Client: Which surface of the target does this binder cover?

Consultant: A mostly helical face of a plasmid stabilization system protein, where aromatic and aliphatic side chains lie among charged ones. Every structure and binding outcome here is a computed prediction, not a measurement.

Client: The target sequence is: MKYKAIVRHEAENDLKEAFSWYEDKRKGLGYDFLLQIDAGIRFIERNPKIHPEEYKRTRKHLIKRFPYKIIYLVEQEKIIVLAVIHSRRSSKIIKKRIEIS

The starting minibinder, 94 residues long, is: DEEEKKELEIAEKFLEKLVKEAKEKGMSKEEFKKFVESKRPELLKKIGKNSPEEIKNYAKMLTRALLLFIAANLLSPEGYEEFSKRFVERVLKQ

In silico complex, binder last:
């Protein structure tokens, strides 16, 4: 069974904010961040259920080199990326995002 | 200098065109790499042909193309435009 990731609007905004923040710190750092996000999403597509279910069936994947996590749901043939947030942020941010789906 | 900036801008616009075409055709990352390689002679005609620097910069060019391609597949059209704009601005601010 092959899964395809769908990046929700809210998670896209997370990516844009993080990208901008890292680019303001150092030229090129935002691109490195996106490379790690892409690698993380590809890993999740190959291993959708490797992480345990947590709050509201969401799962977390920590990316390499950056203190960020990908919060996602596994549905039939799809991976729904709900958030890309700093690893120390509360899971409370995803409550509204799950309700909007 | 001004001539060098113009050549870099031409190169970046060329890569954005390739990314747009590749996204429209649904290319895989591996297909896109081969596509960029096949289009390199056309780029060299636009930015000067006899510079050893153009040959040595191939790996950087491919890396830039791959980053744009990944962004185009991850982001909305609006998000990609912001990403692409910052990428071009960073290249020009050397």
């Amino acid at each position: 069974m092959k899964y395809k990731a769908i990046v929700r609007h809210e998670a896209e905004n997370d990516l844009k904010e993080a990208f901008s923040w890292y680019e303001d710190k150092r030229k090129g750092l935002g691109y490195d961040f996106l490379l790690q996000i892409d690698a993380g999403i590809r890993f999740i597509e190959r291993n959708p259920k490797i992480h345990p279910e947590e709050y509201k069936r969401t799962r977390k994947h920590l990316i390499k080199r950056f203190p960020y996590k990908i919060i996602y749901l596994v549905e039939q043939e799809k991976i729904i990326v709900l958030a890309v947030i700093h690893s120390r942020r509360s899971s409370k941010i995803i409550k509204k995002r799950i309700e909007i789906s | 200098d001004e001539e060098e900036k113009k050549e870099l801008e031409i190169a970046e616009k060329f890569l954005e065109k390739l990314v747009k075409e590749a996204k429209e055709k649904g290319m895989s990352k591996e297909e896109f790499k081969k596509f960029v390689e096949s289009k390199r002679p056309e780029l060299l005609k636009k930015i000067g042909k006899n510079s050893p620097e153009e040959i040595k910069n191939y790996a950087k060019m491919l890396t830039r193309a791959l980053l744009l391609f990944i962004a185009a597949n991850l982001l909305s059209p609006e998000g990609y435009e912001e990403f692409s704009k910052r990428f071009v601005e960073r290249v020009l601010k050397q």

Each mutant is made from the template, the best binder so far. Should I expect L75P+S76D+K93H to boost binding?

Consultant: No, expect a decline. In the template's loop, L75 rests against target E12 and S76 hydrogen-bonds to it, while K93 has no steady partner. The mutant cannot be placed reliably, but aspartate may repel that glutamate, and proline may distort the loop.

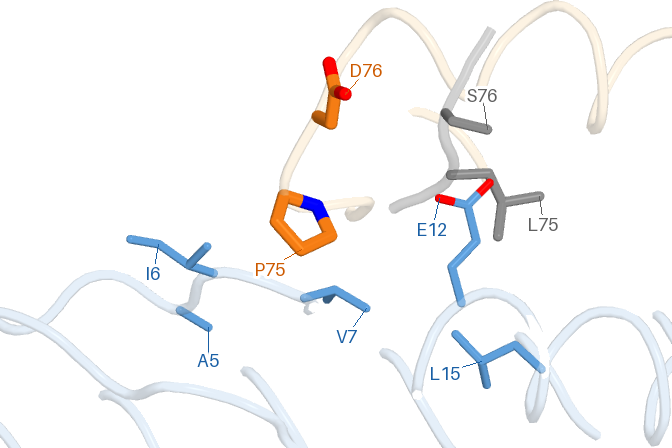
S76D and L75P overlaid on the earlier pose near target V7, E12 and L15, with old side chains gray, new ones orange and target residues blue. In every panel, a dashed line is a polar contact in that particular model; only those that persist from model to model count as bonds in the text.

Client: Is binding preserved, improved or reduced following Y58F+K60E?

Consultant: Improved, by prediction, so this becomes the template. Neither helix 3 position touches the target steadily before or after, leaving the gain unexplained by contacts.

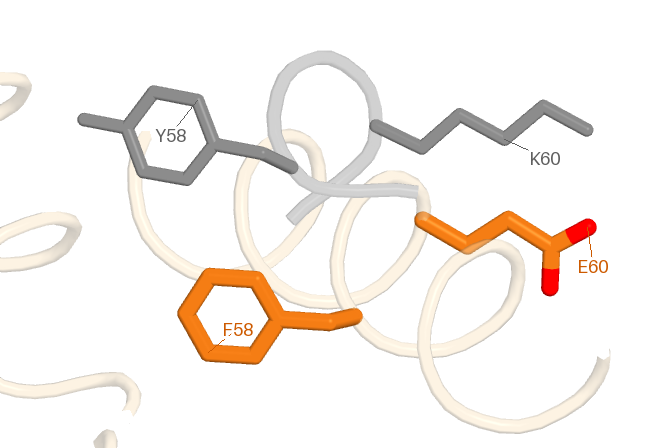
K60E and Y58F, with no target residue close enough to draw.

Client: Tighter or looser binding after K29S+A71G+L74I?

Consultant: Predicted looser, with no dependable pose. In the template, K29 forms a salt bridge with target D38 and L74 packs against it; A71 has no steady contact. Glycine may destabilize helix 3, or branched isoleucine may fit less well.

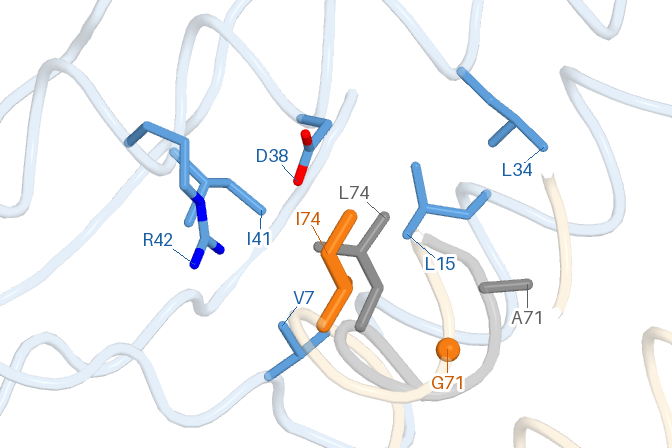
L74I and A71G near target L34, D38 and I41.

Client: Should I expect E60K+G79E+E82K to boost binding?

Consultant: No, expect a steep decline. Binder E60 has no steady partner, but on helix 4, G79 lies near target E12 and K16, and E82 pairs with that lysine. The mutant's placement is uncertain; plausibly, K82 repels target K16 and E79 crowds a tight spot.

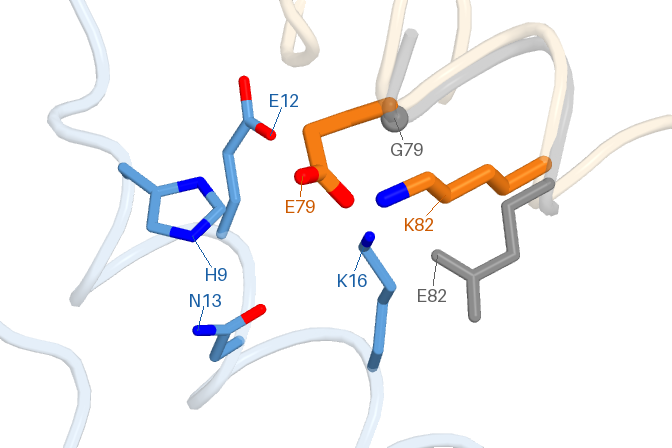
G79E and E82K overlaid on the earlier pose near target E12 and K16.

Client: Is binding preserved, improved or reduced following G79D+R90N?

Consultant: Greatly reduced, in the prediction, and no reliable pose emerges. Aspartate puts negative charge near target E12, while asparagine may be too short to replace binder R90 against target E23.

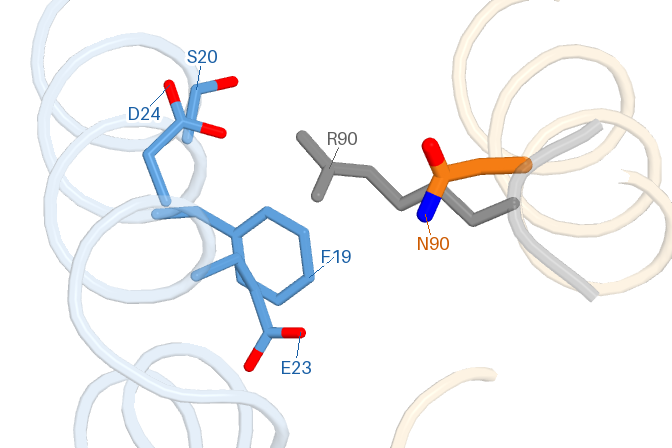
R90N overlaid on the earlier pose near target S20, E23 and D24.

Client: Tighter or looser after I70L+L74A?

Consultant: Much looser, as modelled. Binder I70 covers target L35 and D38, and binder L74 also meets D38. The new contacts cannot be read with confidence, but reshaping one side chain and shortening the other probably spoils helix 3's fit.

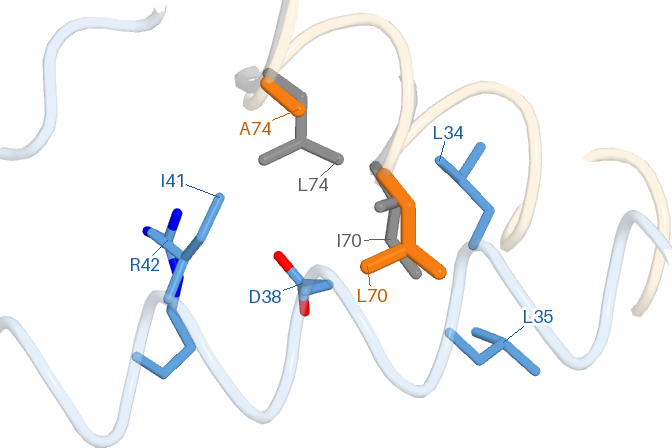
I70L and L74A overlaid on the earlier pose near target L34, L35 and D38.

Client: Should I expect N50D+L67A+R90K to boost binding?

Consultant: Yes, a boost is predicted, and all three carry forward. Binder K90 trades arginine's contact with target E23 for packing on S20 and a salt bridge to D24. Binder A67 keeps target F19 and Y31 but gives up L34, while binder I70 gains Y31, perhaps because alanine lets the helix settle closer. Loop position 50 has no steady contact either way. No single mutation can take the credit.

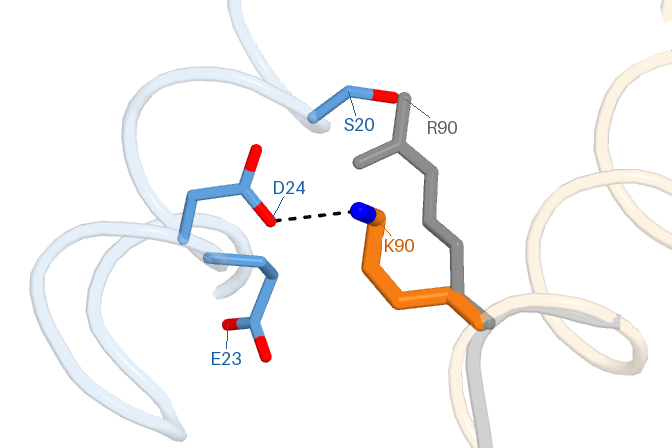
R90K near target S20, E23 and D24, with the old binder overlaid on the new pose.

Client: Is binding preserved, improved or reduced following K29L+F35L?

Consultant: Predicted to improve, making this the template. On helix 2, position 29 exchanges its salt bridge with target D38 for a light touch on target L35; the binder's own position 35 makes no steady contact. A close approach between binder R64 and target K27 also disappears, possibly easing repulsion.

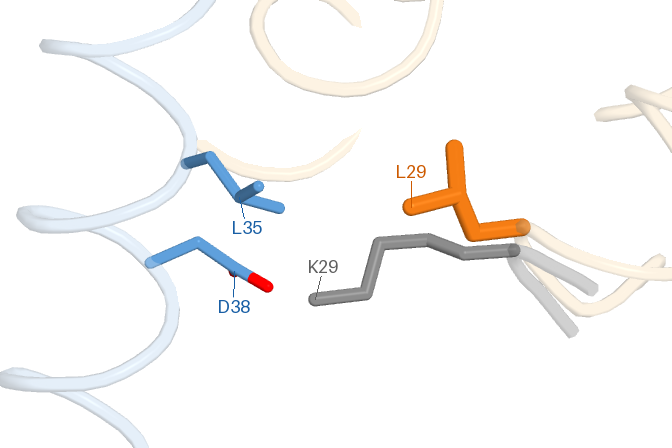
K29L near target L35 and D38.

Client: Tighter or looser after L29W+L66M?

Consultant: Expect much looser. Binder position 29 loses its light touch on target L35, and both M66 and I70 lack the template's packing on target Y31. That suggests the fit around this tyrosine matters.

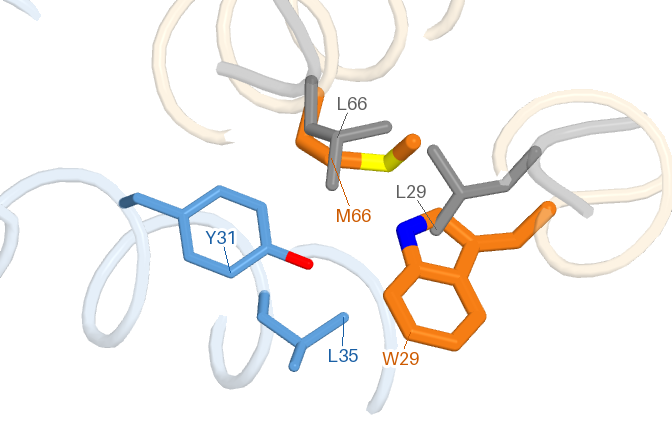
L29W and L66M near target Y31 and L35.

Client: Should I expect L29K+R86E to boost binding?

Consultant: No, expect little change, so the template stays. Binder K29 packs against target L35 without recovering its salt bridge. Position 86 goes from grazing target K16 and E17 to grazing K16 and S20, perhaps too marginal for charge reversal to matter.

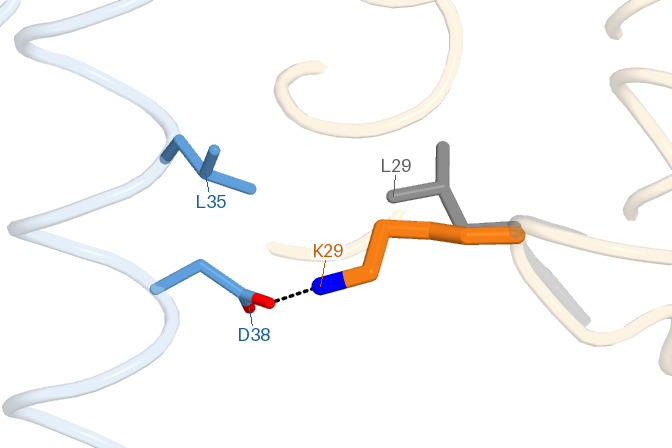
L29K near target L35 and D38.

Client: Is binding preserved, improved or reduced following E12M+E53D in the binder?

Consultant: Greatly improved, by prediction, and both join the template. Neither position, in helix 1 and a loop respectively, contacts the target steadily before or after. Elsewhere, binder G79 gains a backbone hydrogen bond to target K16 and binder F87 reaches target E23, although binder R64 again nears target K27. The effect appears indirect, and its cause is unclear.

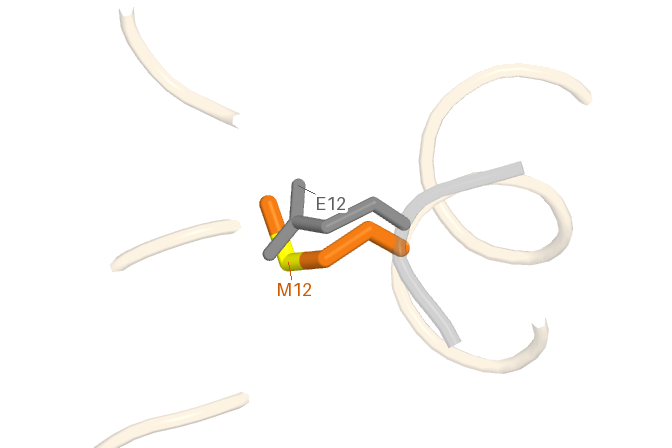
Binder mutation E12M, with no target residue close enough to draw.

Client: Tighter or looser after L66D+L74I+E82D?

Consultant: Predicted much looser. Binder D66 adds a hydrogen bond to target Y31, I74 adds target I41, and D82 retains the salt bridge. However, binder T63 loses target Y31, A67 loses target F19, and G79 loses its hydrogen bond. Burying aspartate in place of leucine may cost more than a new bond repays.

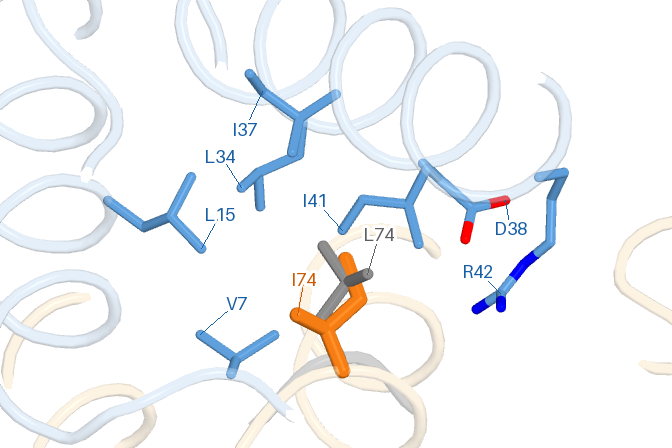
L74I near target I37, D38 and I41.

Client: Should I expect A67L+E82W to boost binding?

Consultant: No, expect a large decline. Binder L67 keeps target Y31 but swaps F19 for L35. Binder W82 lies against target K16 and F19 but cannot form a salt bridge. Also lost are binder E60's pairing with target K27, I70's contact with target Y31 and G79's hydrogen bond, suggesting that added bulk unseats the binder.

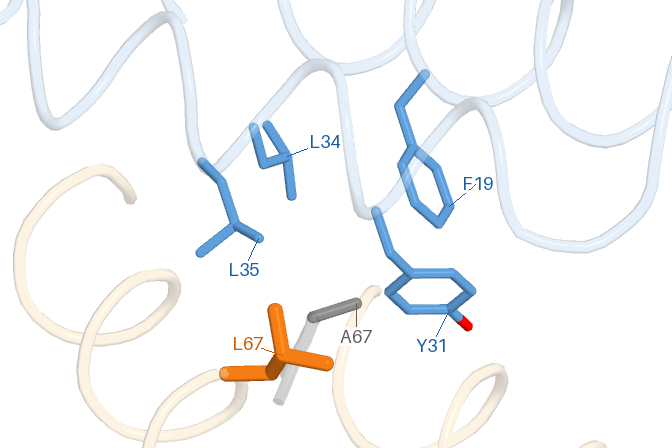
A67L near target F19, Y31 and L35.

Client: Is binding preserved, improved or reduced following L29W+K90S?

Consultant: Reduced, as modelled. Binder K90 hydrogen-bonds to target S20, lies along E23 and pairs with D24; short, neutral serine only brushes D24. Binder W29 grazes target Y31 instead of L35, and G79's hydrogen bond goes. Losing lysine's reach and charge is a plausible cause.

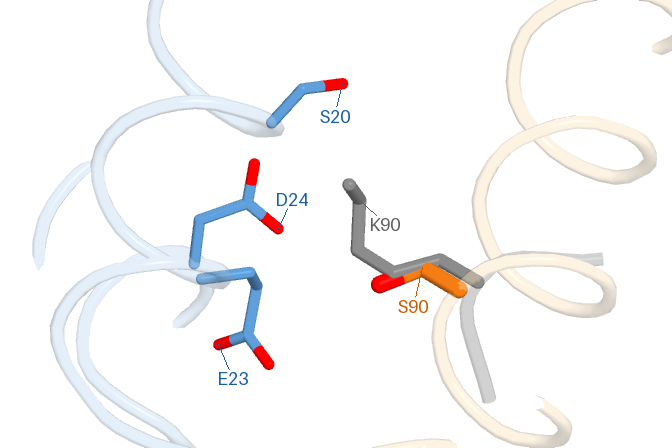
K90S near target S20, E23 and D24.

Client: Tighter or looser after A71S+F83H+F87V?

Consultant: Expect far looser. Binder position 71 still just skims target L34. Binder H83 keeps target K16 and F19 but loses L34, while binder V87 loses target E23 and hardly reaches F19. Binder I70, G79 and E82 shed contacts too. This patch seems to need large nonpolar rings.

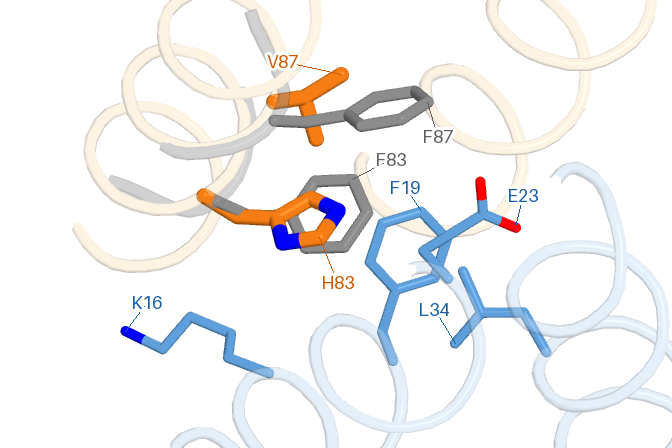
F83H and F87V near target K16, F19, E23 and L34.

Client: Should I expect L66K+E82K+F83V to boost binding?

Consultant: No, a sharp drop is predicted. Binder position 66 moves from target Y31 to L35, K82 forfeits the salt bridge, and V83 leaves target K16 for Y31. Binder R86 gains a bridge to target D24, but A67, I70 and G79 all lose contacts. The binder apparently shifts into a poorer fit.

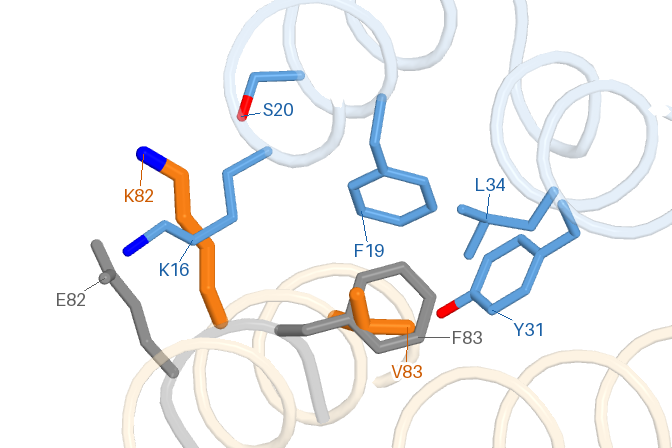
F83V and E82K near target K16, F19 and Y31, with the old binder overlaid on the new pose.

Client: Is binding preserved, improved or reduced following D1S+E16A?

Consultant: Predicted to be roughly preserved, and the template stays. These positions, at the binder's N-terminus and in helix 1, have no steady target contact in either form.

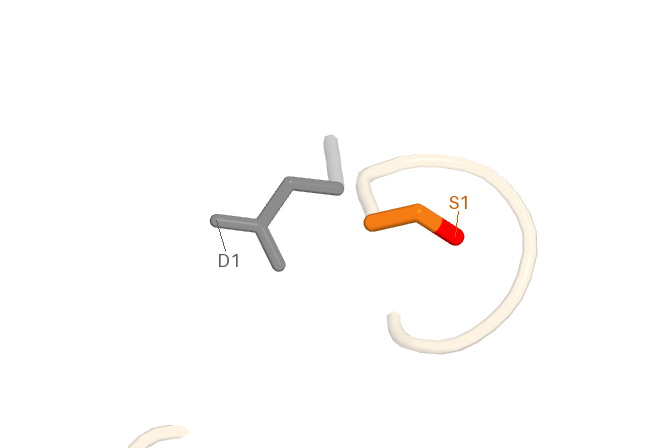
D1S, with no target residue close enough to draw.

Client: Tighter or looser after E60L+G79D?

Consultant: Looser, by prediction. Binder L60 touches target K27 but loses the salt bridge. Binder D79 hydrogen-bonds to target H9 and pairs with K16, yet sits near the like charge of target E12. Glycine's backbone bond and binder E82's packing on target K16 vanish, so the costs seem to outweigh the new bonds.

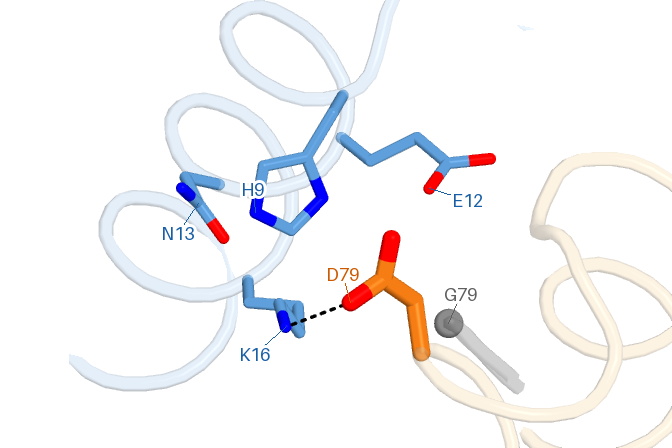
G79D near target H9, E12 and K16.

Client: Which design is best overall?

Consultant: The one carrying E12M+K29L+F35L+N50D+E53D+Y58F+K60E+L67A+R90K, predicted to bind far better than the start, with a confidently modelled interface. Its sequence is: DEEEKKELEIAMKFLEKLVKEAKEKGMSLEEFKKLVESKRPELLKKIGKDSPDEIKNFAEMLTRALALFIAANLLSPEGYEEFSKRFVEKVLKQ

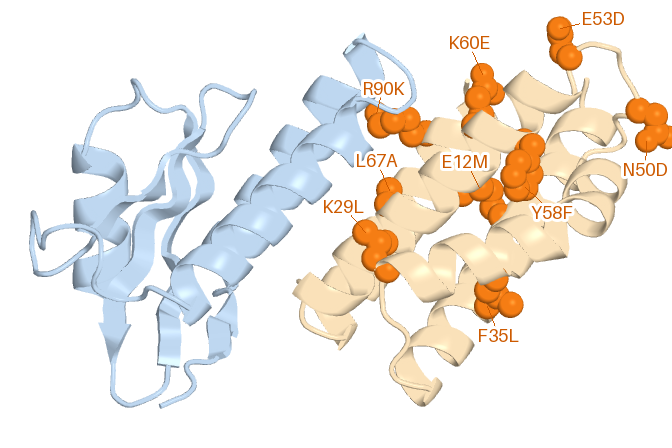
The whole final complex, with the target pale blue, the binder pale orange and side chains that differ from the start as orange spheres.

Client: What does this target want from a binder?

Consultant: The predictions favor close, largely nonpolar packing over target F19, Y31, L34 and L35. Binder helix 3 supplies T63, L66, a small A67 and I70, with L74 alongside on target D38; helix 4 supplies aromatic F83 and F87.

Around that center, they favor matched charges: binder E60 with target K27, E82 with target K16, and K90 with target D24. Binder L75 and S76 hold target E12, and glycine at 79 leaves room for a backbone bond to target K16. Positions outside the interface also deserve attention, since the largest predicted gain comes from there.

Because the mutations come in groups, individual roles remain inferences. Still, the predictions argue against charge at binder position 66, acids at 76 or 79, tryptophan at 29, added bulk at 67 and 82, positive charge at 82, and shorter side chains at 74, 83, 87 or 90.